An arginine on a strand of the target is the landmark of this site, with both the framework and CDR2 of the binder gathered around it. The target is a DUF1653 domain-containing protein from Pannonibacter, possibly just one domain of it, and the binder is a nanobody. All structures and binding outcomes here are computed predictions, not measurements.

Target sequence: MGAASLAGGLDPALRGSLWRHRKTQGVYRIVGRCRIEASGLHAFLYQGQDGTIWARPVDEFLDGRFERLTGEQDA

Starting nanobody: EVQLVESGGGLVQAGGSLRLSCAASGFTVSSKAMDWYRQAPGKQRVVVASIYIDGSTNYSNSVKGRFTISRDNAKNTVYLQMNSLKPEDTAVYYCAALLLDTGGELITLYWGQGTQVTVSS

That arginine is target R68. Numbering runs sequentially along each chain, without an antibody scheme. Substitutions are always in the binder, and each design is built on and compared with the best design so far.

## Design 1: E105L

E105, in CDR3, makes a backbone hydrogen bond to target R33. After E105L, the binder is predicted to hold on about as tightly as the start, which stays in place. Leucine keeps the bond, presumably because it needs only the main chain.

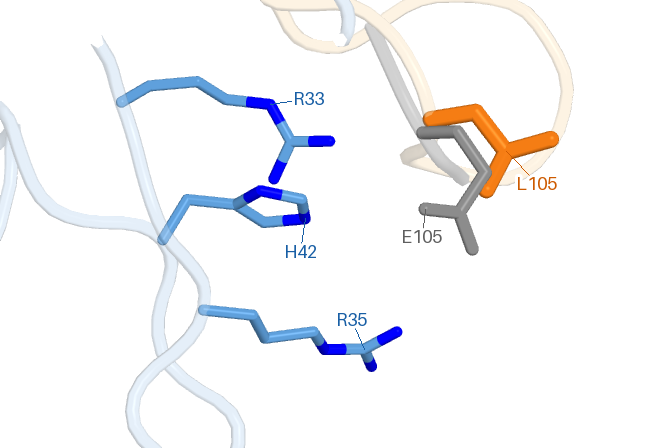
E105L beside target R33, R35 and H42, with the old side chain gray, the new one orange and target residues blue. Here and below, any dashes link polar atoms that lie close in one sampled model; the text follows the consensus of the predictions, so the two can differ.

## Design 2: I53V and I107L

I53 in CDR2 rests against target D59 and L62, while I107 in CDR3 meets target L10 and R33. Both also form backbone hydrogen bonds. Once both are substituted, predicted binding is far looser, with no reliable pose. Exact shape may matter, though at which position is unclear.

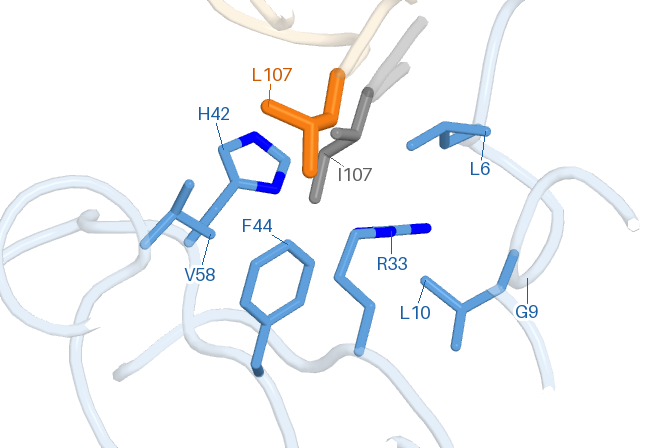
I107L among target G9, L10, R33, F44 and V58.

## Design 3: Y52I and T57W

In CDR2, Y52 lies against target W19, G64 and E67 and hydrogen-bonds to the R68 backbone; T57 makes a backbone bond to target R22. So here's the deal with this pair: it is predicted to bind far worse. No dependable placement emerges. Losing the tyrosine or adding tryptophan's bulk could be responsible.

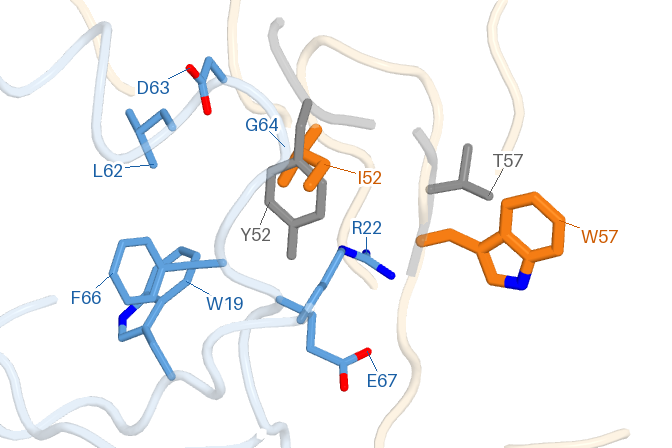
Y52I and T57W near target W19, R22, G64 and E67.

## Design 4: Y52W

The same tyrosine, beside target W19, now changes alone. Judged against the start, the Y52W variant's modelled hold is far looser, and its pose is uncertain. An aromatic ring is apparently not enough: tryptophan is larger and lacks the hydroxyl.

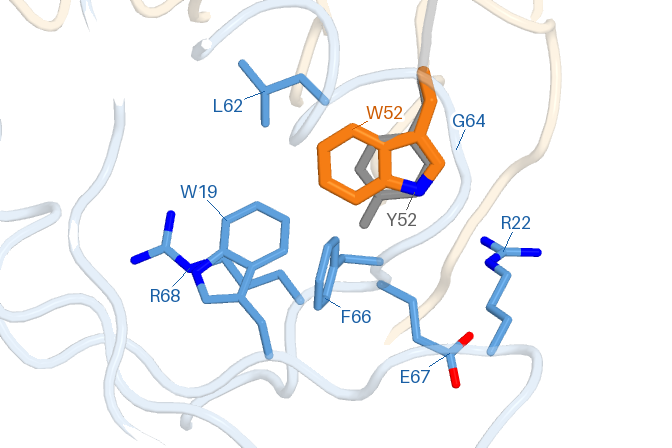
Y52W laid onto the earlier design's pose, near target W19, E67 and R68.

## Design 5: S56L and N58F

In CDR2, S56 grazes target R22 and G64, while N58 contacts target E67 and hydrogen-bonds to the R68 backbone. After these substitutions, the binder is expected to hold on far more loosely and cannot be placed reliably. Greasy side chains may suit this charged patch poorly.

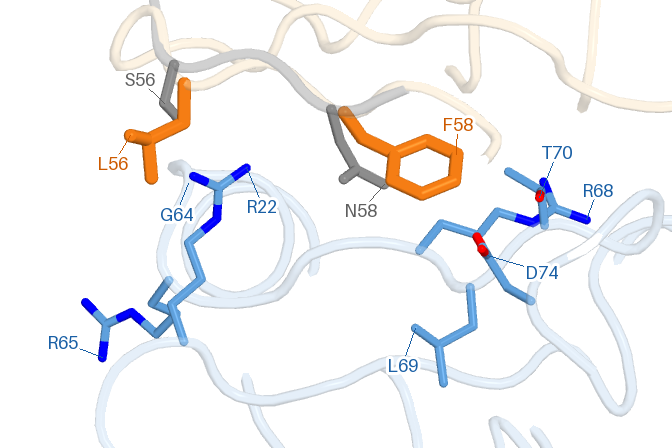
S56L and N58F laid onto the earlier design's pose, near target R22, G64 and R68.

## Design 6: I53K

I53 touches target D59 and L62 and pairs with the L62 backbone. Once lysine goes in, predicted binding is looser, without a trustworthy pose. A positive charge near target D59 looks attractive, but probably cannot replace hydrophobic packing against L62.

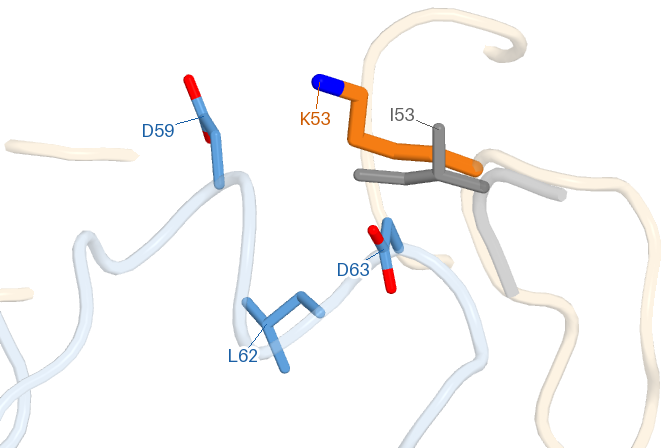
I53K beside target D59, L62 and D63.

## Design 7: Y52R and N58H

Y52 and N58 both touch target E67 and bond to the R68 backbone. Here's the deal: computed binding is far worse. The pose is unresolved, but arginine plausibly makes a poor stand-in for the ring, even with a glutamate nearby. Histidine's share is unknown.

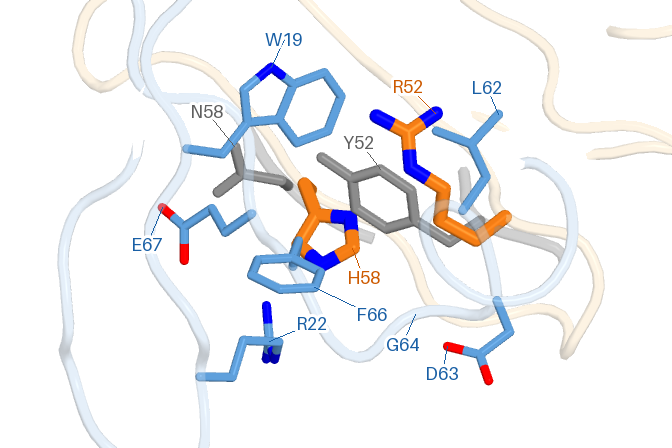
Y52R and N58H near target W19, R22 and E67.

## Design 8: D54Y

D54, in CDR2, sits against target D63, their backbones hydrogen-bonded. Judged against the start, this variant's predicted hold is far looser, with no settled pose. A backbone bond could in principle survive, so perhaps tyrosine crowds the site or disturbs the CDR2 turn.

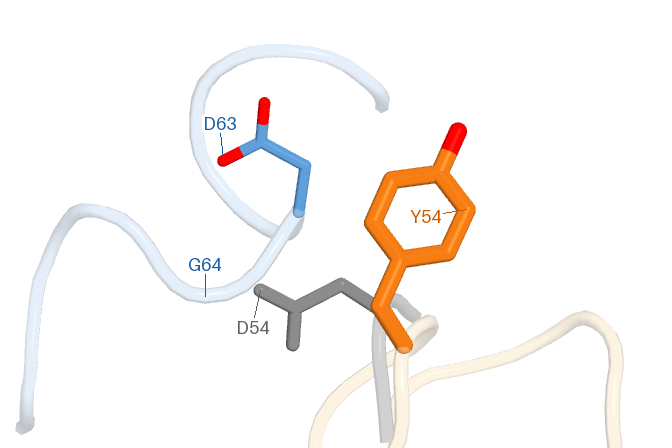
D54Y beside target D63 and G64.

## Design 9: I53A and L109E

I53 leans on target D59 and L62; L109, in CDR3, contacts target D11 and bonds to it through the backbone. After both substitutions, the modelled grip is far weaker and the placement uncertain. Alanine likely gives up packing, and glutamate may repel target D11.

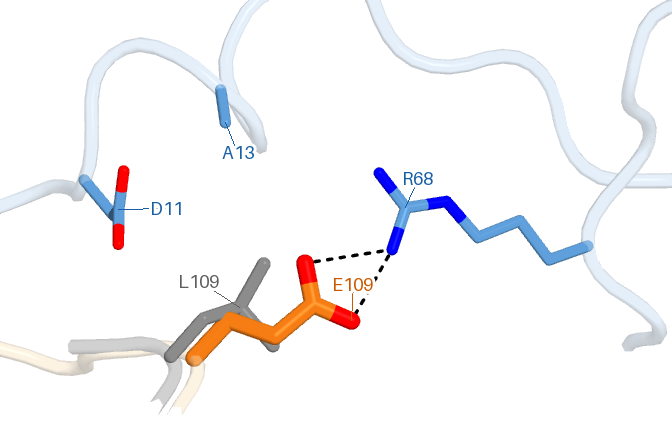
L109E near target D11, A13 and R68.

## Design 10: K32P and S56L

K32, in CDR1, only brushes target D59, as S56 does target R22 and G64. Once both change, the binder is predicted to bind far more loosely, with no clear pose. Such light contacts don't explain the loss, though proline could distort CDR1.

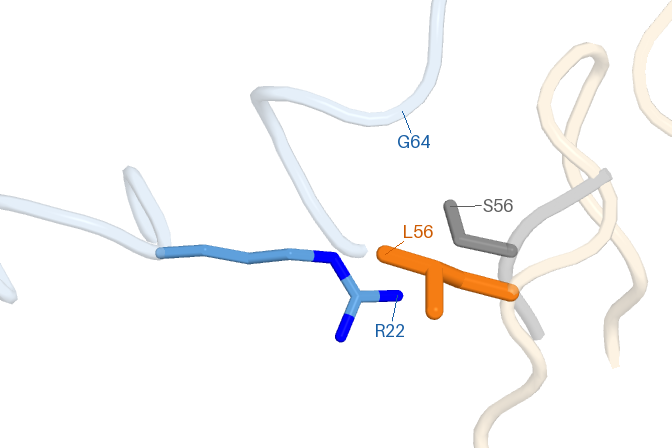
S56L beside target R22 and G64.

## Design 11: E105T

Threonine replaces the glutamate whose backbone bonds to target R33. The deal here is that predicted binding is about the same, so the start remains the best design so far. The bond persists, again suggesting a main-chain role. Binder L98 and I107 gain contact with target L62 and V58, respectively, without evident benefit.

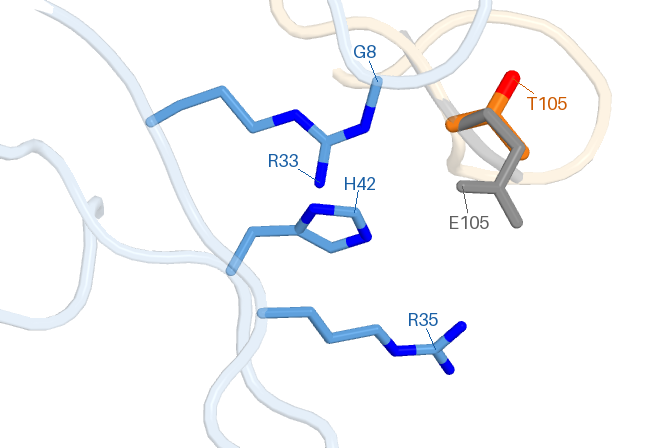
E105T near target G8, R33, R35 and H42.

## Design 12: L109Y

L109's partner is target D11. Judged against the start, the L109Y variant's predicted hold is firmer, making it the best design so far.

Y109 keeps the D11 contacts, extends onto target A13 and L14, and hydrogen-bonds to target R68. Elsewhere, binder T108 gains a bond to target D11, while binder L98 loses touch with target F44. Tyrosine seems to suit this spot because its ring covers nonpolar surface while its hydroxyl can reach the arginine.

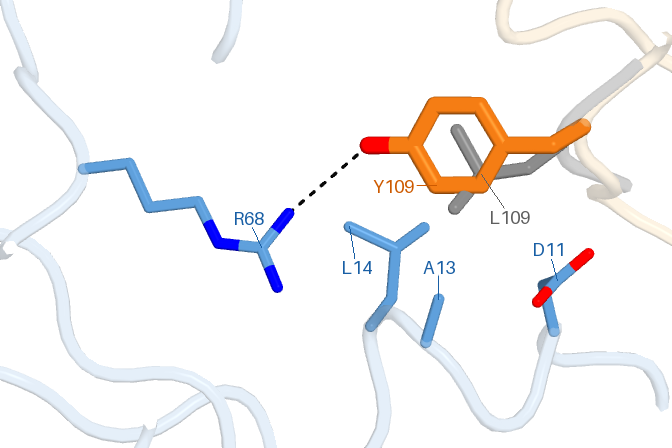
L109Y among target D11, A13, L14 and R68.

## Design 13: I53A and D54G

I53 and D54 lie against target L62 and D63, backbone paired with backbone. After both are trimmed, the binder is predicted to hold on far more loosely than the best design so far. No convincing pose remains, possibly because packing is lost and glycine loosens the turn.

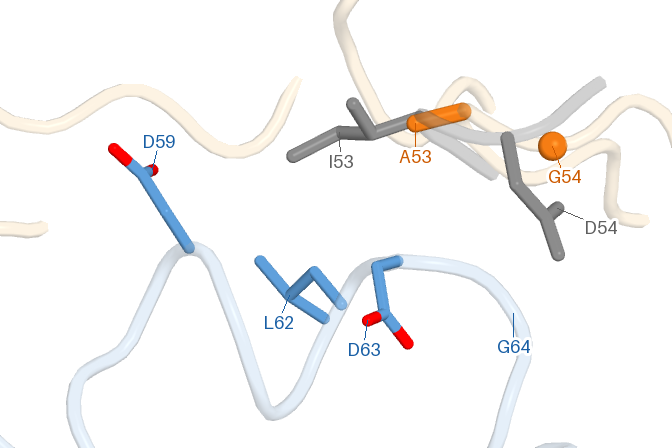
I53A and D54G beside target D59, L62, D63 and G64.

## Design 14: N58S and E105Y

N58 contacts target E67 and the R68 backbone, while E105 now only skims target G9 and R33. Once both are substituted, modelled binding is tighter, and the pair is carried forward.

Y105 regains the backbone bond to target R33. However, S58 makes only faint contact, and binder S56 loses a hydrogen bond to target R22. These contacts don't readily explain the gain, and neither substitution can be credited alone.

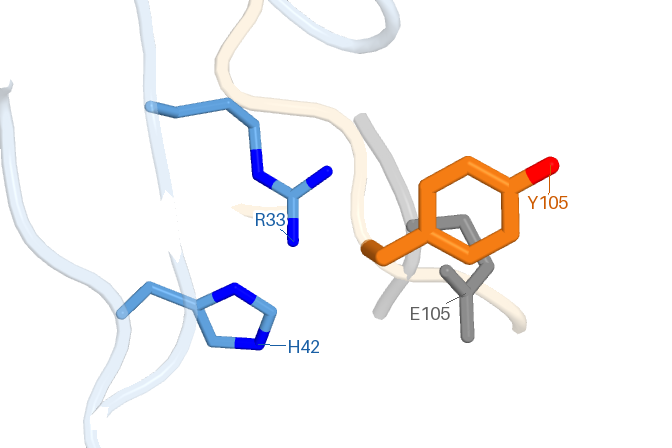
E105Y beside target R33 and H42.

## Design 15: S50T and S58Y

Both CDR2 serines lightly touch target R68, and S58 also brushes target R22 and E67. So here's the deal: this variant is expected to bind far worse. Its pose is unreliable, and there may be too little room for larger side chains here.

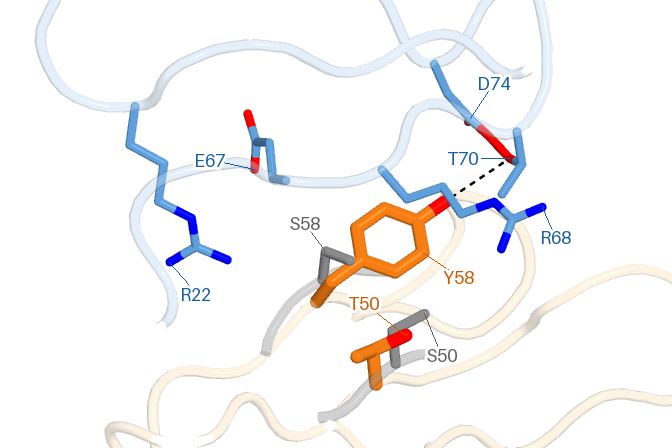
S50T and S58Y near target R22, E67, R68 and T70.

## Design 16: Y52R and Y109F

Y52 lies on target W19 and Y109 on target L14, and both hydrogen-bond to target R68. Judged against the best design so far, this variant's computed hold is far looser, with no credible placement. Every design replacing Y52 fares this way, which makes Y52R a suspect without clearing Y109F.

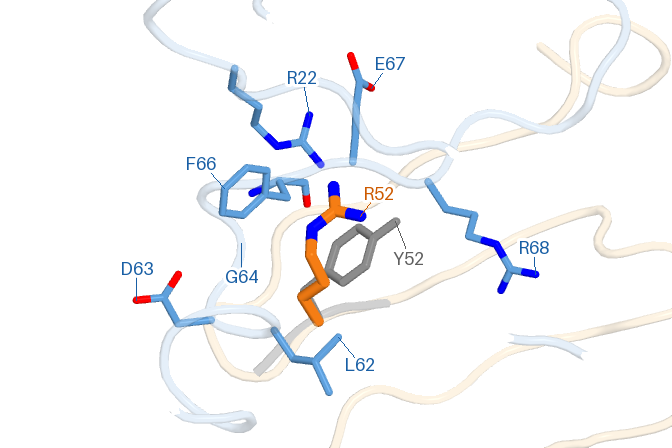
Y52R laid onto the earlier design's pose, near target G64, E67 and R68.

## Design 17: L98I and L106A

In CDR3, L98 contacts target L14, and L106 contacts target G9. After these substitutions, the binder is predicted to hold on more tightly, and both are kept.

I98 reaches target L62 as well as L14, while A106 still meets G9. Isoleucine's branching may fit better between the target leucines, and the glycine contact seems to need little bulk, but the effects cannot be separated.

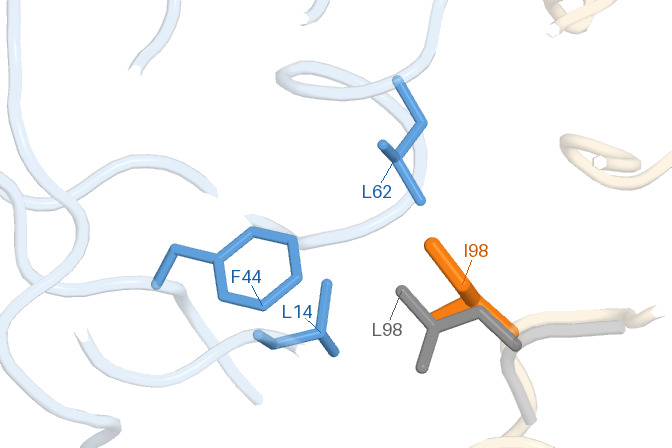
L98I among target L14, F44 and L62.

## Design 18: S56K and Y109F

S56 grazes target R22 and G64; Y109 covers target D11, A13 and L14 and bonds to R68. Once both change, predicted binding is looser, so neither is kept.

F109 retains the packing and backbone bond but loses the link to target R68. K56 presses against target R22, binder S60 gains a bond to target E72, and binder A106 reaches target L6. The missing hydroxyl, lysine's charge beside an arginine, or both could outweigh those additions.

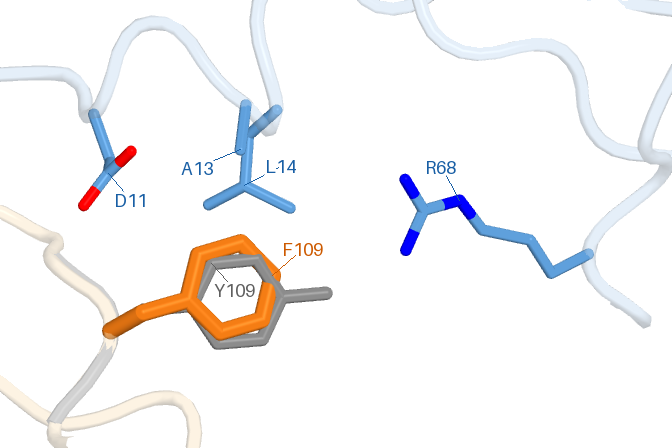
Y109F among target D11, A13, L14 and R68.

## What the predictions favor

The best design overall is design 17, carrying N58S, L98I, E105Y, L106A and L109Y. It is predicted to bind far better than the start, with a confidently modelled interface.

Final nanobody: EVQLVESGGGLVQAGGSLRLSCAASGFTVSSKAMDWYRQAPGKQRVVVASIYIDGSTSYSNSVKGRFTISRDNAKNTVYLQMNSLKPEDTAVYYCAAILLDTGGYAITYYWGQGTQVTVSS

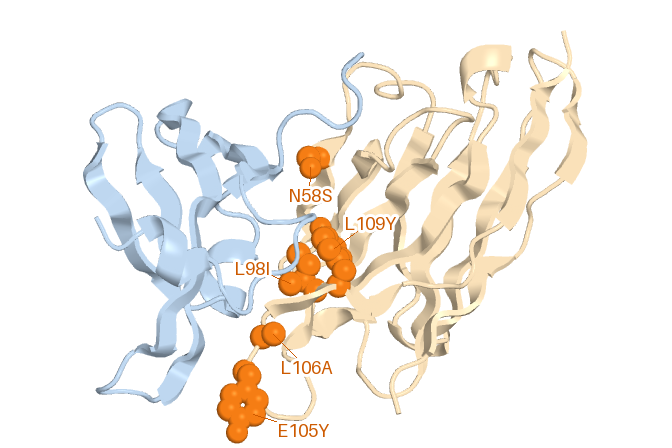
The final complex, with the target pale blue, the binder pale orange and side chains that differ from the start as orange spheres.

In CDR3, the predictions favor tyrosine at 109, offering a ring for target A13 and L14 and a hydroxyl for R68. This is the only gain traced to a single substitution. Binder I107 pairs its backbone with target G9 and D11 and rests on R33, F44 and V58. A branched hydrophobe at binder 98 and a small residue at 106 work as a pair, while 105 accepts varied side chains.

In CDR2, they favor keeping Y52 against target W19, G64 and E67, hydrophobic I53 against target L62, and compact D54 beside target D63. Framework Y37 and V47 also meet target R68, though neither is varied.

They disfavor replacing binder Y52, putting lysine at 53 or adding a large ring at 54. On the weaker evidence of paired substitutions, also avoid proline at 32, larger side chains at 56, rings at 58, and glutamate or phenylalanine at 109.